The starting design is a 64-residue minibinder that lays its second strand against a strand of the target, a nucleotidyltransferase family protein from Paraglaciecola. Bear in mind that every structure and outcome here is a computed prediction, with nothing measured in an experiment.

Target sequence: MASSEEQRLIRLLKNDPQRIEILKAVATLSLHDCWVVAGFVRNLVWDHLHNKKTDLNDVDVIYYCQSDTQSQLADNATRQLQALLPKVNWQVKNQALMHKKRQHNQYLSSIDAMTFWPEQETAIAVHLDESGCFSIIAPFGLSSLFEQRITFNPKGNEQVFWQRIEQKLWLTTWPQLVVEKAISANKNIQA

Starting binder: MIVLVETVVLTLEEAEELRRRRRPDFVLHRFDENGDLFQLDYYFEDDDNVLRIIRILLRRERRR

The binder's His29 and Phe31 form backbone hydrogen bonds with the target's Ile136 and Phe134, and its Arg30 makes a salt bridge to the target's Asp129. Nearby, binder Phe26 rests on the target's Ile111, Asp112 and Thr115, while binder Met1 and Glu45 lie against the target's Leu108. Each step changes the best binder so far, which I call the parent.

## Step 1: positions 28, 31 and 48

Assuming the binder acquires methionine in place of Leu28, histidine in place of Phe31 and asparagine in place of Asp48, the complex is predicted to be as stable as before. Met28 trades the target's Trp35 for Ser135 and Ile137. His31 keeps the strand pairing and hydrogen-bonds to the target's Glu6, but gives up packing on Ala2 and Ile136. Asn48 has no steady partner. Gains and losses may cancel, and the parent stays.

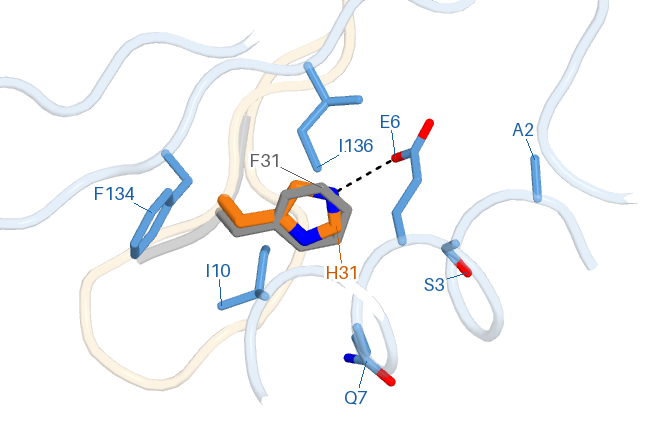
Histidine (new, orange) in place of Phe31 (old, gray), with target residues including Glu6, Ile10 and Phe134 in blue. Here and below, any dashes link polar atoms that lie close in one sampled model; the text counts only contacts that most of the models share.

## Step 2: position 37

Proline in place of Leu37 is likely to be detrimental to binding. This loop position still touches the target's Ala2, and binder Arg30 gains a hydrogen bond to the target's Ser135, but binder His29 loses its hold on the target's Glu6. Proline's rigid backbone may shift the neighbouring strand. The replacement is dropped.

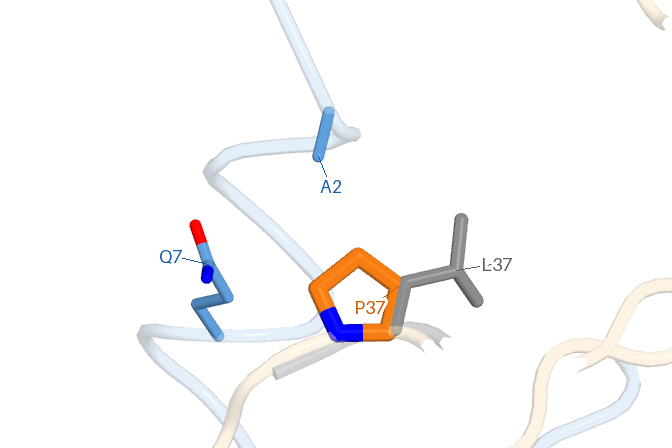
Proline in place of Leu37, near the target's Ala2 and Gln7.

## Step 3: position 29

With phenylalanine in place of His29, the binder is expected to gain affinity. The side-chain hydrogen bond to the target's Glu6 goes, but the ring packs on both Ser3 and Glu6, and the backbone pairing survives. Binder Phe26, Phe31 and Glu33 also pick up contacts, though some others lapse. Nonpolar packing apparently serves this spot better than an exposed hydrogen bond. This becomes the parent.

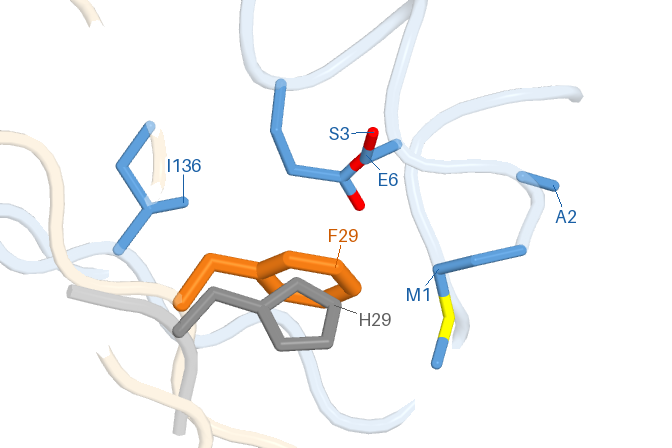
Phenylalanine in place of His29, beside the target's Ser3, Glu6 and Ile136.

## Step 4: positions 1, 29 and 32

This variant has tyrosine in place of Met1, leucine in place of Phe29 and methionine in place of Asp32, and the predicted verdict is strongly destabilizing. Tyr1 leaves the target's Tyr64 and Leu108 for Tyr107, Leu29 no longer reaches the target's Ser3, and Met32 stays at the fringe. Binder Phe26 and Tyr43 also come off the target's Ile137. No single replacement can be blamed, and none is kept.

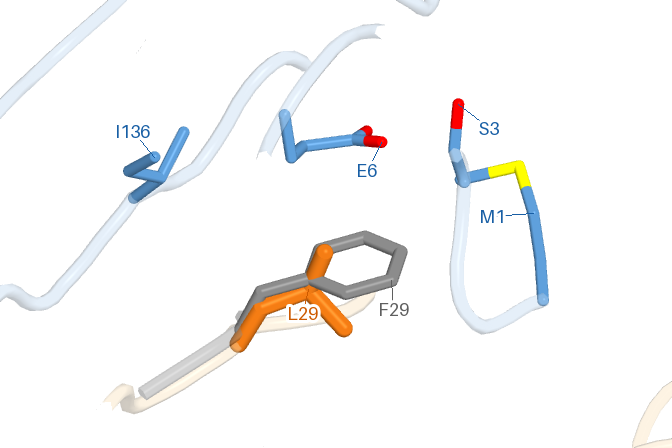
Leucine in place of Phe29, with the target's Ser3, Glu6 and Ile136.

## Step 5: positions 16, 26 and 27

For the variant with methionine in place of Glu16, tyrosine in place of Phe26 and serine in place of Val27, the modelled strength of binding holds. Met16 settles on the target's Ala2. Tyr26 loses the target's Thr115 but still covers Ile111, Ile137 and Pro139, and position 27 only grazes the target either way. The parent is unchanged.

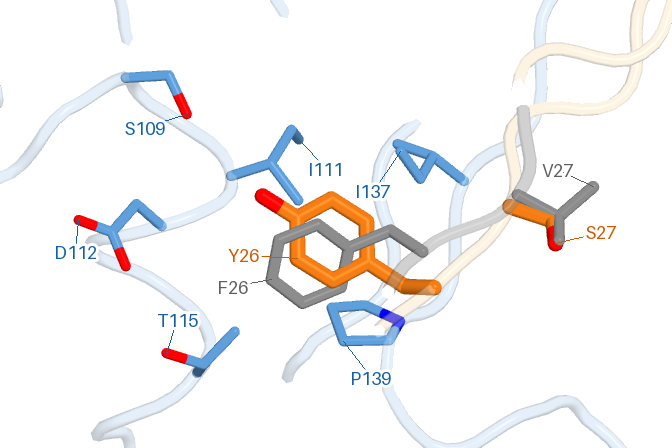
Tyrosine in place of Phe26 and serine in place of Val27, near the target's Ile111, Ile137 and Pro139.

## Step 6: position 28

With glutamate in place of Leu28, the modelled complex seems far more loosely bound. Leucine sits on the target's Trp35 and Ile137, whereas the variant cannot be placed reliably, so its contacts are unknown. A plausible cause is the cost of burying a carboxylate against these greasy side chains. Leucine stays.

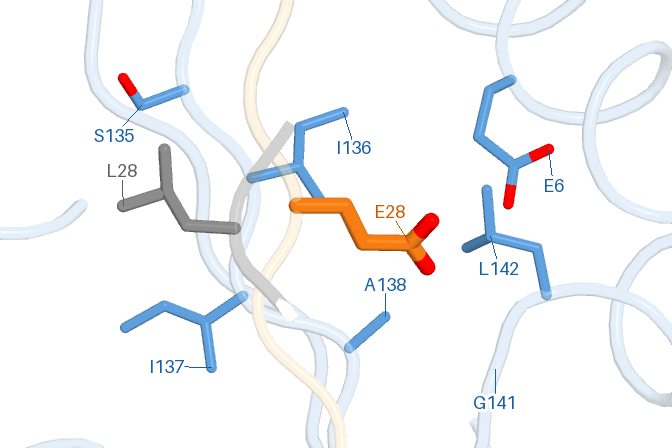
Glutamate in place of Leu28, with the target's Ser135, Ile136 and Ile137.

## Step 7: position 1

Assuming the binder takes valine in place of Met1, the complex should be more stable in the model. Valine keeps the packing on the target's Tyr64 and Leu108, adds Gln66, and hydrogen-bonds to Gln66 through its backbone. The shorter, branched side chain probably lets the terminus tuck in closer. It is carried forward.

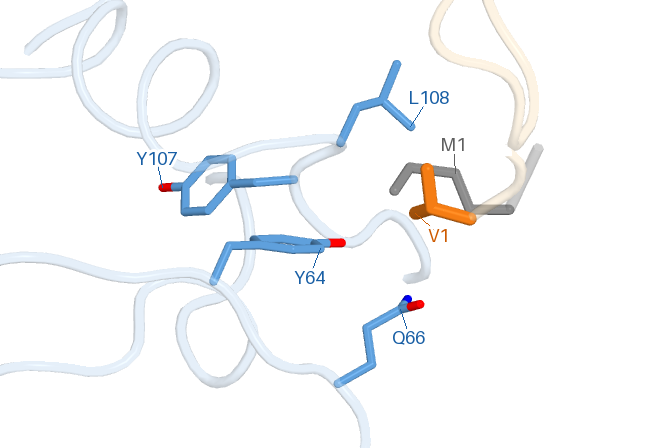
Valine in place of Met1, among the target's Tyr64, Gln66 and Leu108.

## Step 8: positions 1, 28 and 29

Combining methionine in place of Val1, arginine in place of Leu28 and tyrosine in place of Phe29 is likely to be very detrimental to binding. Met1 retains only the target's Leu108, while Arg28 hydrogen-bonds to the target's Ser135 but abandons Trp35. Tyr29 sits much as phenylalanine does, and binder Phe26 and Glu45 lose some packing. Undoing step 7 presumably contributes, though the effects cannot be separated. The parent stands.

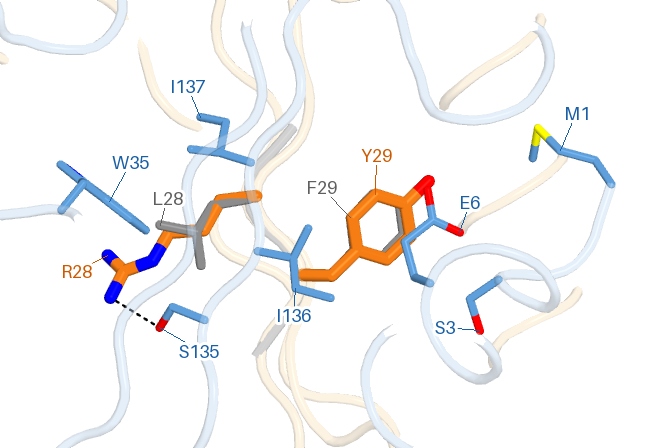
Tyrosine in place of Phe29 and arginine in place of Leu28, with the target's Glu6, Trp35, Ser135 and Ile137.

## Step 9: position 16

With glutamine in place of Glu16, the binder is expected to match the parent's affinity. Glutamate packs on the target's Met1 and hydrogen-bonds to its backbone, whereas glutamine only brushes that end of the chain. Those contacts seem to be worth little, perhaps because chain ends are mobile. Glu16 remains.

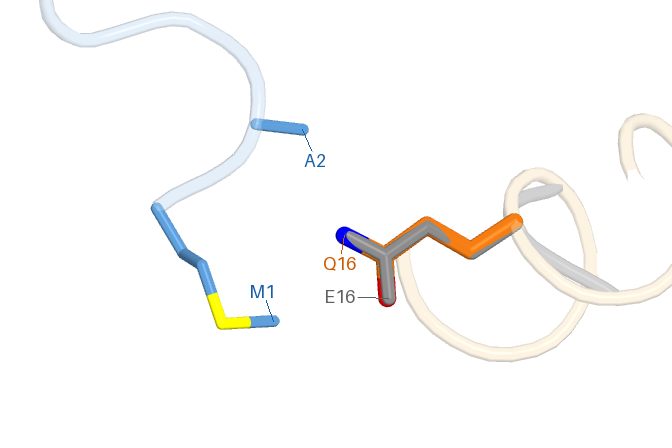
Glutamine in place of Glu16, by the target's Met1 and Ala2.

## Step 10: position 30

The change here is methionine in place of Arg30, and the computed verdict is destabilizing. The salt bridge to the target's Asp129 disappears and the binder docks differently, leaving Met30 in faint contact with the target's Ala138 and Gly141. This suggests that the charge pair helps fix the binder's orientation. Arginine is retained.

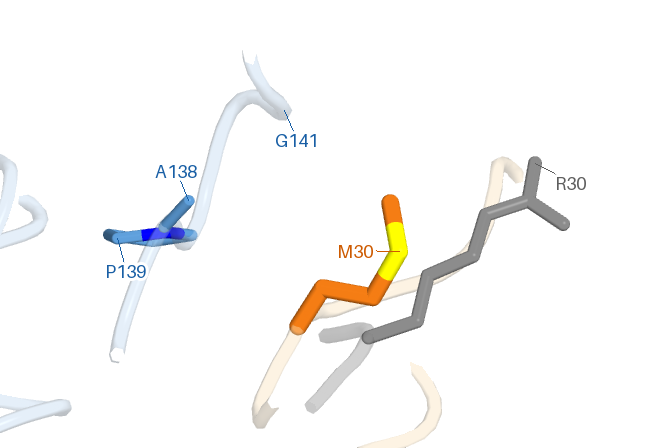
Methionine in place of Arg30, with the old binder laid onto the new pose near the target's Ala138, Pro139 and Gly141.

## Step 11: position 32

For the variant with glutamate in place of Asp32, predicted binding weakens sharply. Both side chains only skim the target's Gly132 and Cys133, so the contacts do not explain it. Aspartate may support the binder's adjoining turn, which would also fit the methionine result in step 4, but that is a guess. Asp32 stays.

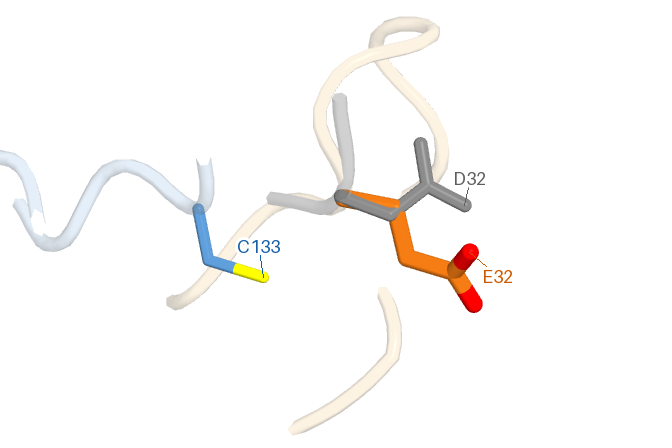
Glutamate in place of Asp32, next to the target's Cys133.

## Step 12: positions 26, 45 and 50

With tryptophan in place of Phe26, lysine in place of Glu45 and threonine in place of Val50, the modelled complex seems more tightly bound. Trp26 puts a larger ring on the same target patch of Ile111, Asp112, Thr115, Ile137 and Pro139. Lys45 turns a like-charge approach to the target's Asp112 into a salt bridge, while Thr50 hardly meets the target. The charge reversal and larger ring are both plausible contributors, but neither is tested alone. All three enter the parent.

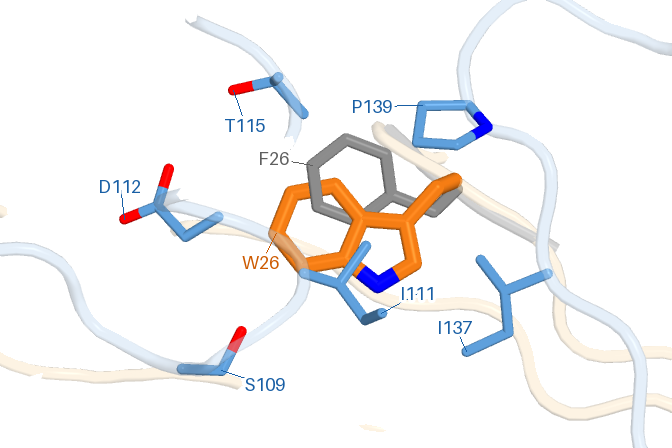
Tryptophan in place of Phe26, against the target's Ile111, Asp112, Thr115, Ile137 and Pro139.

## Step 13: position 28

Assuming the binder acquires histidine in place of Leu28, the computed stability stays about the same. The ring preserves the packing on the target's Trp35, Ser135 and Ile137 and adds a hydrogen bond to Ser135. Elsewhere, the binder loses packing on the target's Gln66 and a hydrogen bond to Gln106. A polar but largely uncharged residue appears acceptable here, though the parent keeps leucine.

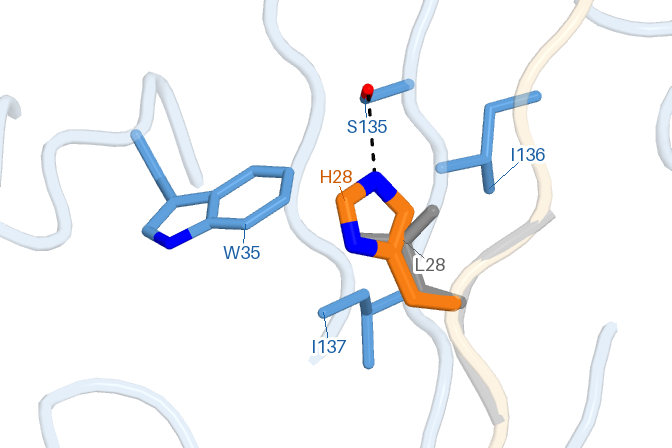
Histidine in place of Leu28, with the target's Trp35, Ser135 and Ile137.

## Step 14: positions 28, 29 and 33

Introducing tyrosine in place of Leu28, proline in place of Phe29 and leucine in place of Glu33 is likely to be severely detrimental to binding. In the parent, Phe29 pairs with the target's Ile136 and the Glu33 backbone bonds to the target's Lys14, but the variant finds no dependable docking position. Proline lacks the amide hydrogen used in strand pairing, making it a natural suspect, although it is not isolated. All three are discarded.

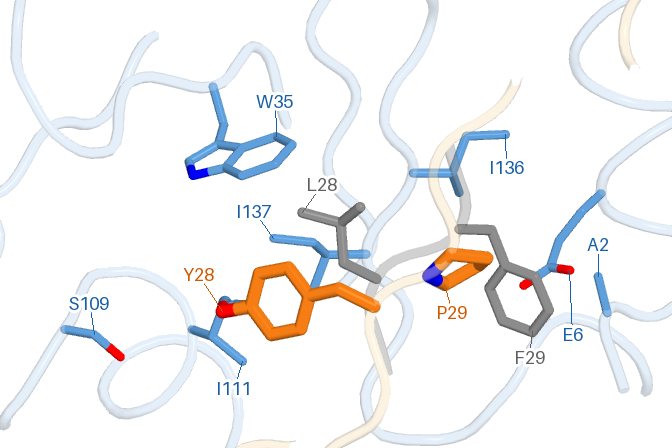
Proline in place of Phe29 and tyrosine in place of Leu28, with the target's Glu6, Trp35, Ile136 and Ile137.

## Step 15: position 16

With aspartate in place of Glu16, the binder's expected affinity is level with the parent's. Either acid makes only glancing contact with the target's Ala2, so shortening the side chain probably has little to disturb. The replacement is not adopted.

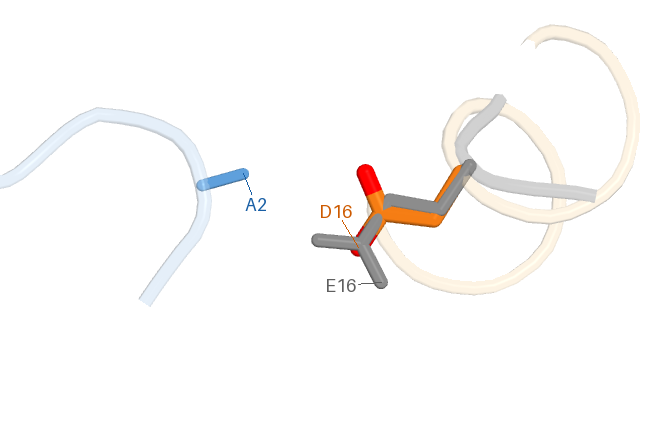
Aspartate in place of Glu16, near the target's Ala2.

## Step 16: position 29

This variant carries tryptophan in place of Phe29, and the predicted verdict is neutral. It keeps the packing on the target's Glu6 and the backbone bond to Ile136, but loses Ser3. That contact therefore looks dispensable, at least with a large ring present. Phenylalanine stays.

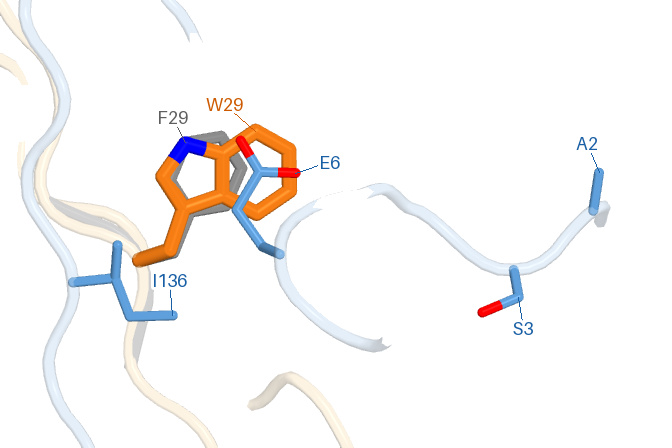
Tryptophan in place of Phe29, beside the target's Ser3, Glu6 and Ile136.

## What the predictions favor

The best design comes from step 12 and carries Val1, Trp26, Phe29, Lys45 and Thr50. It is predicted to bind far better than the start, with a confidently modelled interface.

Final binder: VIVLVETVVLTLEEAEELRRRRRPDWVLFRFDENGDLFQLDYYFKDDDNTLRIIRILLRRERRR

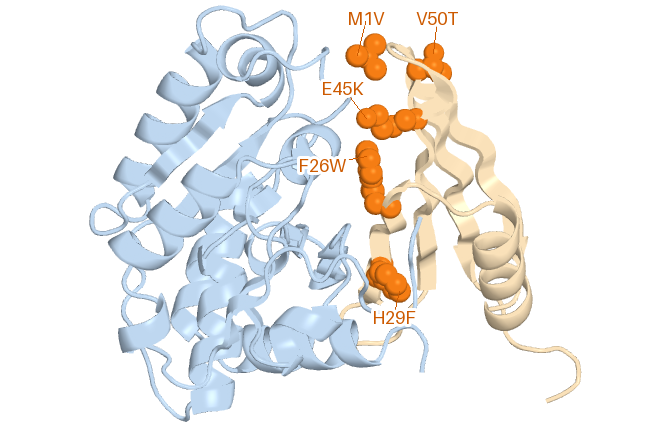
The whole final complex, with the target pale blue, the binder pale orange and side chains that differ from the start as orange spheres.

The predictions favor a binder whose backbone at positions 29 and 31 pairs with the target's Ile136 and Phe134. Position 29 does best with phenylalanine or tryptophan over the target's Glu6, and Phe31 packs on the same helix. They also favor an aromatic ring at 26 for the target's patch around Ile111 and Ile137, an uncharged residue such as leucine or histidine at 28 against the target's Trp35, and compact valine at 1 beside the target's Tyr64 and Gln66.

Positive charges suit the target's two interface aspartates: Arg30 faces Asp129 and, on less direct evidence, Lys45 faces Asp112. Position 16 is forgiving. The things to avoid are glutamate at 28, losing Arg30, proline at 37 and probably within the pairing strand, and lengthening Asp32, however peripheral it looks.